# Fitting a helical minibinder to a thiamine-binding protein domain

How do you get helices to grip a patch of β-strands and loops whose chemistry keeps changing? Here valines and a cysteine lie beside charged side chains, and flexible loops offer backbone groups that need polar partners. A binder has to cover the greasy parts without leaving the polar ones stranded.

Our target is a thiamine-binding protein domain-containing protein from saccharomyceta.

Here is the target sequence: MDPKTIETPASCYVDFCLVPVGTGNVSVANEVAEVQKLLKASGLKYTMHSAGTTVEGNWDEVMRVIGQAHTVVHRGGVQRVQTSMRVGSRTDKKQTAEDKVKRVQDILASS

And here is our starting binder, 83 residues long: GSAREEMVEFARQEFYLLVEDGEDYLEKEQVLIAAYWVIREFIDDEELADRAWQYLVDFAEKGGDKIYFDQFKQAFLDFFRSQ

In silico complex, binder last:
Amino acid sequence: MDPKTIETPASCYVDFCLVPVGTGNVSVANEVAEVQKLLKASGLKYTMHSAGTTVEGNWDEVMRVIGQAHTVVHRGGVQRVQTSMRVGSRTDKKQTAEDKVKRVQDILASS
Amino acid sequence: GSAREEMVEFARQEFYLLVEDGEDYLEKEQVLIAAYWVIREFIDDEELADRAWQYLVDFAEKGGDKIYFDQFKQAFLDFFRSQ
């Protein structure tokens, strides 16, 4: 098997959490705002969730934009950035709704 | 199991995924990463998720050099109880 003959998937869905390290941990709001500007400029479909983001699109474009998010945060003077991400890709055309349901209410009821 | 048991087990898995070999604790940034995934799994309401995130940021800031799973677990249980 020759890796050079294997393309990346055409699309992906990524949920990622980017955390600046060593900033004194006062706030990440500035870093999140800069990442949001980058995502808006990218044209990729994205949704912000607190300090994290879901983004979808072409695999290479999505991964490149997440890498660029690191660069943008480094340019702001942050020496270390750590990202945790969960990546999905699929080749079928069907989509299944996943029911997340009101788990918060269930947790409270169980106390 | 119960929804509370599901959350605690999920939180345990996320916490120990980040613990380094031979250790049993996390540092602040690892705690925030684990907290993000627990919040994403169990909180759909964006306003509640933002409050949970800020609560865990404060928890991690006030934690010592080493943060253990029981402390992490209790932070989530305390947060939900306060809502």

Every structure and outcome here is a computed prediction, with no experiment behind it.

At the outset, the binder's second helix lays I33, Y36, W37 and R40 across the target's strands, with the first and third helices on either side. Each round edits the best design so far and is compared with it.

## The flanks and the central helix

Round 1 makes E46->V and D50->Y, and the binder is predicted to hold the target less firmly. In the third helix, E46 hydrogen-bonds to the target's H49, and D50 to its S50. Neither replacement keeps a steady contact. The binder's W53 picks up the target's V28, but that apparently does not repay the lost polar pairings.

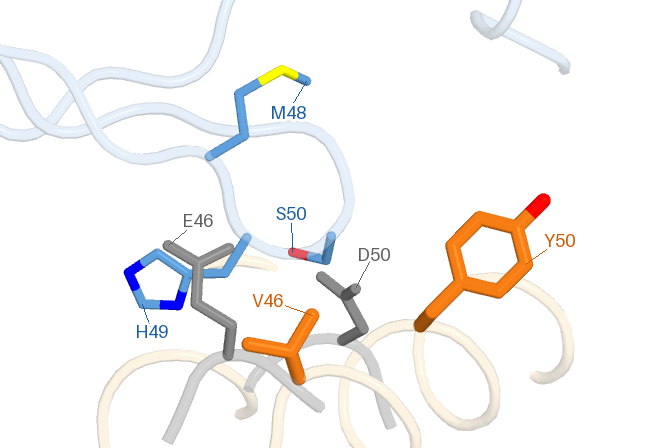
Binder edits D50->Y and E46->V beside target M48, H49 and S50, with old side chains gray, new ones orange and target residues blue. Throughout, dashed lines are the polar contacts of just the one model drawn; the text counts only contacts that most of the models share.

With E14->M and I33->F in round 2, the modelled complex seems far more loosely bound. E14, in the first helix, makes a salt bridge to the target's R86, while I33 rests against its V19 and Q82. The variant finds no reliable placement, so we cannot inspect new contacts or divide the blame.

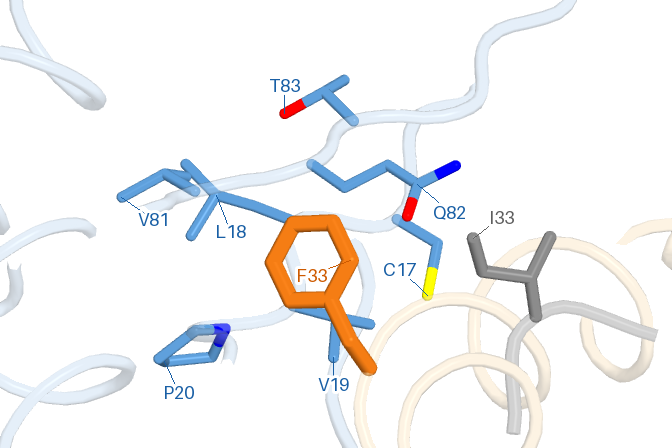
I33->F, with the variant laid onto the earlier pose, near target C17, V19 and Q82.

Round 3 tests W37->E with L77->E, and this binder is expected to bind more weakly. W37 covers the target's D15, S84, M85 and R86 and hydrogen-bonds to S84; L77, in the fourth helix, has no lasting target contact. The variant's pose is uncertain. Losing the broad ring could explain the result, but so could a charge disturbing the binder's fold.

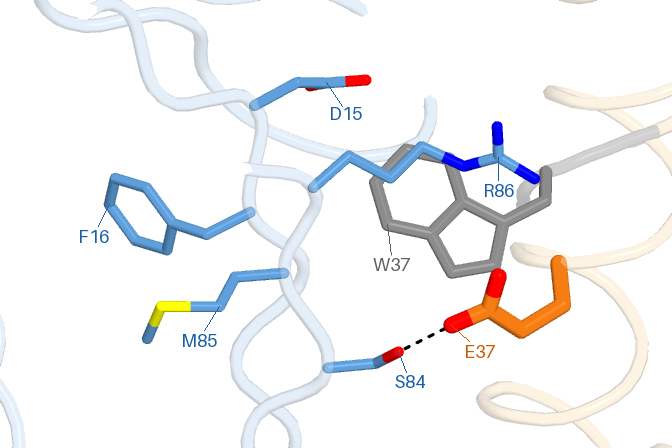
W37->E beside target D15, S84, M85 and R86.

With R40->L in round 4, the predicted hold is much less firm. R40 pairs with the target's D15 and leans on its H49. With leucine, the model cannot settle on a pose. Since this is a lone edit, we can reasonably infer that the acidic D15 wants a positive partner here.

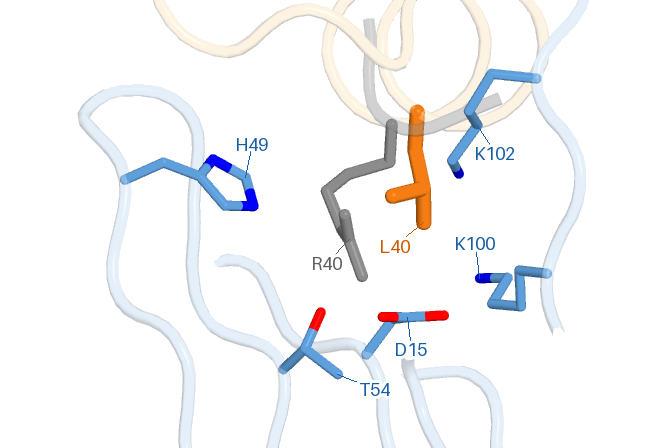
R40->L near target D15, H49 and T54.

Round 5 brings M7->L, and the computed complex seems about as tightly bound. M7, in the first helix, touches the target's I107, and leucine lets that contact go. This peripheral touch looks dispensable. After these rounds, we still hold the starting design.

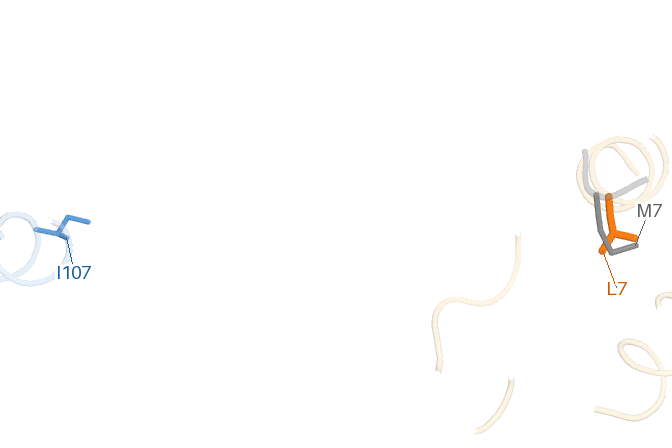
M7->L beside target I107.

## The fourth helix and the loop-facing edge

Round 6 tries F76->M, and this binder is predicted to bind more strongly. Neither side chain at this fourth-helix position steadily touches the target. Elsewhere, though, the binder's E20 gains a salt bridge to the target's R80, E27 hydrogen-bonds to the backbone of target G22, and K28 meets target G24. Perhaps flexible methionine lets the helices settle differently. We carry M76 forward.

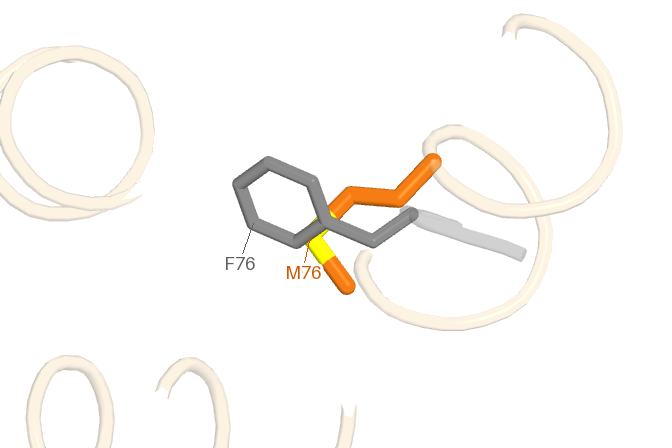
F76->M, with no target residue close enough to be drawn.

With E27->L and L32->E in round 7, the modelled binder holds on less firmly. From its loop, E27 reaches the target's G22 backbone and R80; leucine only grazes V21 and R80. L32, which rests on the target's V26, becomes a glutamate that adds packing on V19 and hydrogen bonds to S27. Those gains may not cover the lost salt bridge, or the cost of putting a charge among valines.

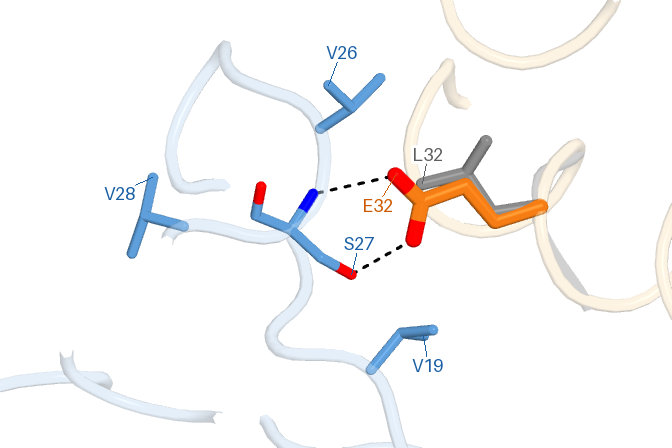
L32->E among target V19, V26, S27 and V28.

## Around the target's D15

With E20->Q and R40->K in round 8, the predicted complex seems just as tightly bound. The binder's loop residue 20 gives up its salt bridge to the target's R80. Lysine at 40 loses the touch on target H49 but keeps the salt bridge to D15. Set beside leucine, this suggests that the charge matters more than arginine's particular shape. We keep neither edit for now.

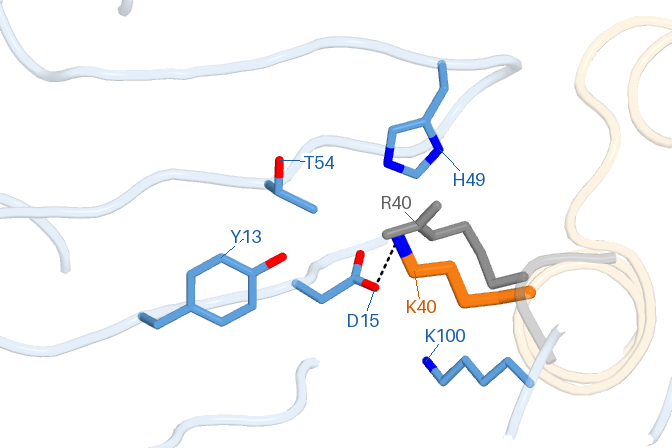
R40->K near target D15, H49 and T54.

Round 9 evaluates Y36->F, and computed binding is weaker. Phenylalanine still lies against the target's C17 and G52 and now meets F16, but it loses the contacts with H49 and D15, including the hydrogen bond to D15. Only a hydroxyl has been removed, so that group probably earns its place by helping to satisfy the aspartate.

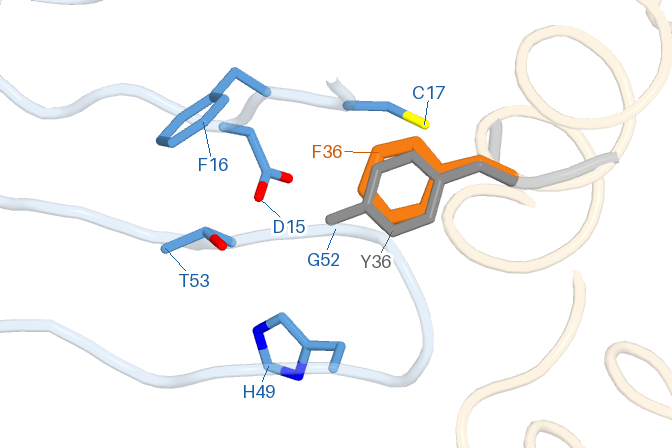
Y36->F among target D15, F16, C17, H49 and G52.

## The binder's connecting loops

With V19->P and D44->R in round 10, the binder is predicted to hold the target much more firmly. Both sit in binder loops. Position 19 has no steady target contact before or after, and position 44 actually loses a salt bridge to the target's R103.

The gains come elsewhere: the binder's L18 makes a backbone hydrogen bond to target Q82, E29 reaches target V19, and E41 pairs with target R86. Meanwhile the first helix releases target I107. Proline may stiffen its loop in a useful shape, but we cannot separate the two edits. Both go forward.

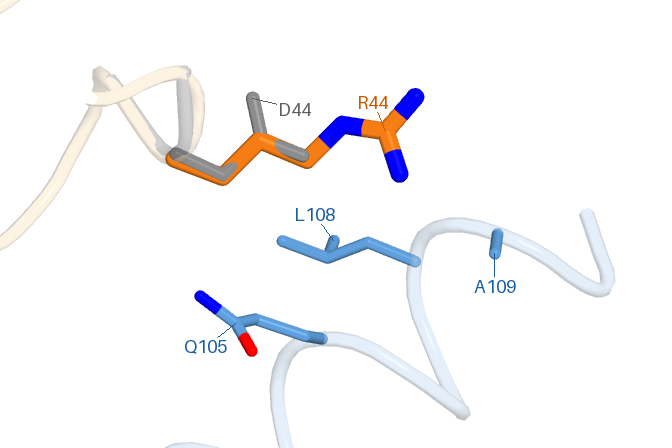
D44->R, with the old binder laid onto the new pose, near target Q105, L108 and A109.

Round 11 takes E20->Q alone, and the modelled complex seems about as tightly bound. Glutamine trades the salt bridge to the target's R80 for a hydrogen bond and also touches its Q82. A neutral polar group appears sufficient here. The best design so far is unchanged.

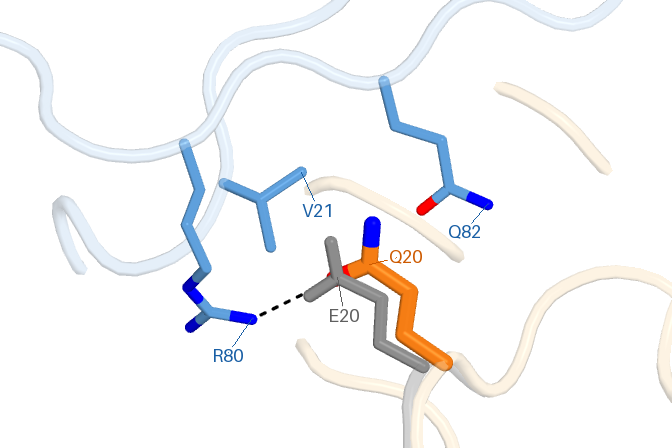
E20->Q beside target V21, R80 and Q82.

## The target's glycine loop and Q82

Round 12 tests E29->V, and this binder is expected to bind more weakly. Near the start of the second helix, E29 lies along the target's V19, P20 and V21, and hydrogen-bonds to the backbone of G22, T23 and G24 and to the T23 side chain. Valine offers only packing, against target V19 and V26. A carboxylate is well suited to gathering backbone NH groups, which is likely what this loop asks for.

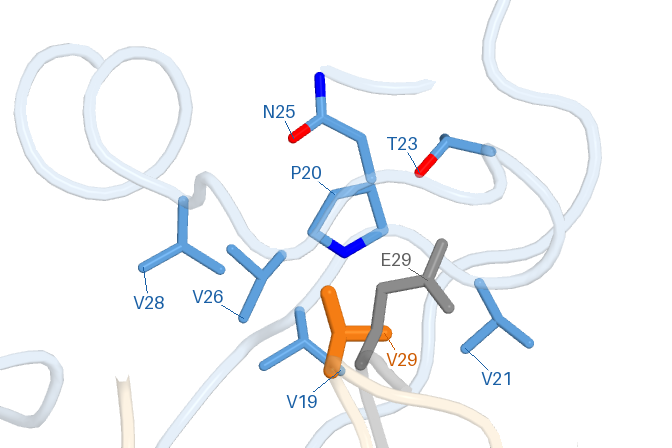
E29->V beside target V19, P20, V21, T23 and V26.

With Q30->L and I33->F in round 13, the predicted grip is far less firm. Q30 touches the target's V21 and hydrogen-bonds to Q82, which leucine merely brushes. Phenylalanine at 33 spreads beyond target V19 and Q82 to C17, T83 and S84, yet the binder's L18, E20 and E27 all lose polar links. The larger ring may be wedging that edge open, though the loss of Q30 could also contribute.

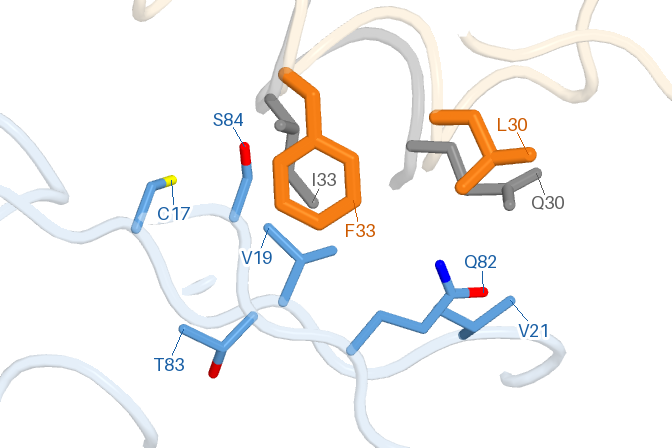
I33->F and Q30->L near target C17, V19, V21, Q82 and S84.

With E14->K and L18->I in round 14, the computed complex seems just as tightly bound. Lysine abandons the salt bridge to the target's R86, so that pairing looks optional. Isoleucine keeps the hydrogen bond to target Q82, as we might expect for a bond made through the backbone. Neither edit is retained.

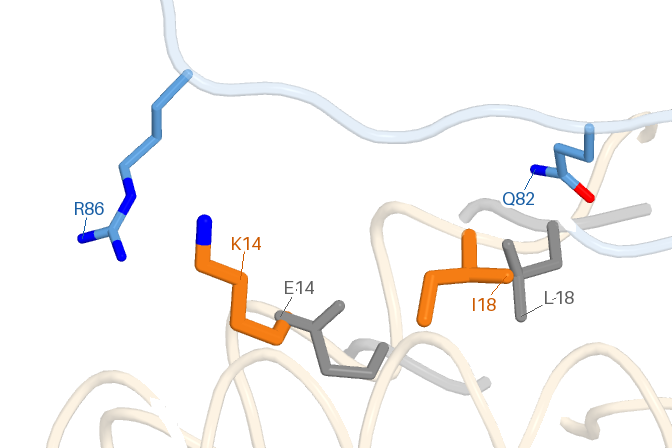
L18->I and E14->K near target Q82 and R86.

Round 15 combines F10->D, E29->H, Q30->A and R44->F, and predicted binding is much weaker. Histidine at 29 hydrogen-bonds to the target's Q82 instead of the glycine loop, and alanine at 30 loses target V21 and Q82. Position 10 gives up a faint touch on target R86, while 44 stays out of contact. The binder's L18 and E27 lose their polar links too. The unravelling of this network is a plausible cause, with no single edit isolated.

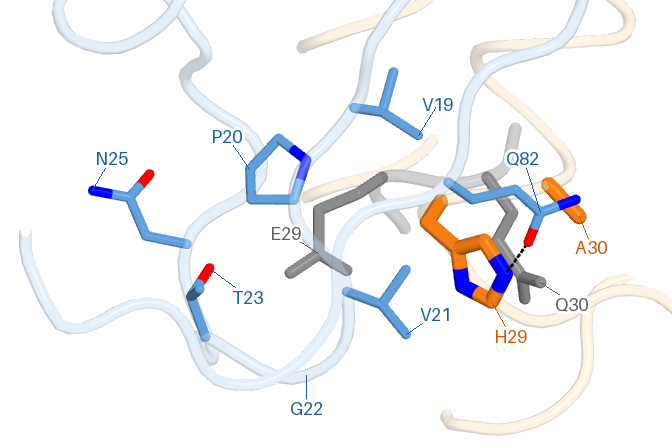
E29->H and Q30->A beside target V19 through T23, N25 and Q82.

## Across the strand face

With E20->Q, E23->Q, R40->K and G64->S in round 16, the binder is predicted to hold the target more firmly. Q20 hydrogen-bonds to the target's R80 in place of the salt bridge, and K40 keeps the pairing with target D15. Loop positions 23 and 64 make no steady target contact either way.

The binder's E27, L32 and I33 gain packing on target V21, V28 and C17 respectively, while E41 lets go of target R86. The edits at 20 and 40 made little difference earlier, so the other two, or the combination, may be responsible. All four go forward.

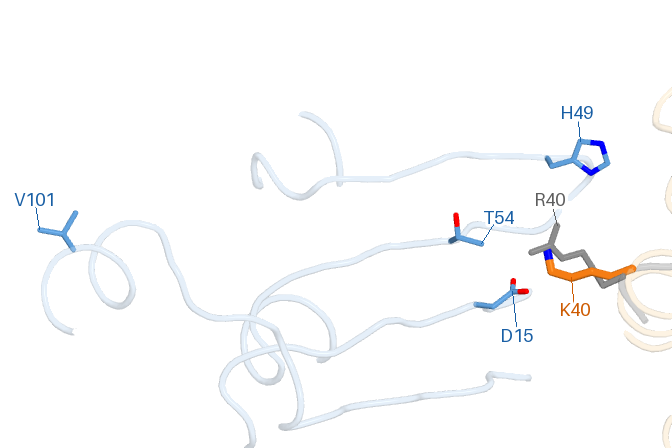
R40->K near target D15, H49, T54 and V101.

With L18->V, Q20->S, Q30->M and I33->V in round 17, the modelled complex seems far more loosely bound. Position 18 loses its backbone bond to the target's Q82, and short serine no longer reaches R80. Methionine touches target V21 and Q82 without the hydrogen bond, and valine only skims the patch that I33 filled. The binder's D50 and W53 gain hydrogen bonds to target S50, apparently too little to compensate. We discard these edits.

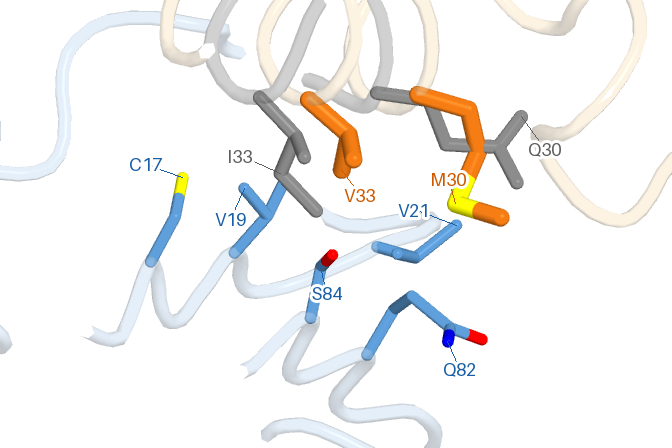
I33->V and Q30->M near target C17, V19, V21, Q82 and S84.

## What this target wants

The best design overall comes from round 16 and carries V19->P, E20->Q, E23->Q, R40->K, D44->R, G64->S and F76->M. It is predicted to bind far better than the start, with a confidently modelled interface.

Here is its sequence: GSAREEMVEFARQEFYLLPQDGQDYLEKEQVLIAAYWVIKEFIRDEELADRAWQYLVDFAEKGSDKIYFDQFKQAMLDFFRSQ

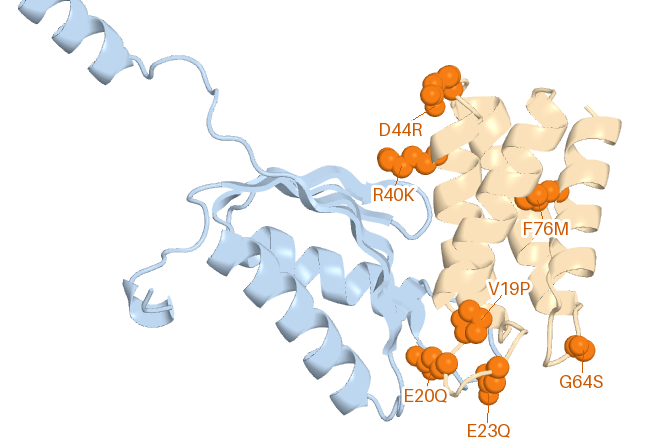
The whole final complex, with the target pale blue, the binder pale orange and side chains that differ from the start as orange spheres.

The predictions favor a second helix that combines packing with well-placed polar groups. Toward the target's D15, that means tyrosine at binder position 36 and arginine or lysine at 40. Toward its glycine loop, it means glutamate at 29. On evidence from combined edits, they also favor E27, Q30, L32, I33 and W37 in the binder, with isoleucine apparently the right size for the target's C17, V19 and Q82 patch.

Binder positions 7, 14 and 20 look more forgiving, and residues without direct contact, such as M76, can still matter. What the predictions discourage is trading the central hydrogen bonds and the D15 salt bridge for hydrophobic side chains, or assuming that a residue touching more of the target makes a better binder.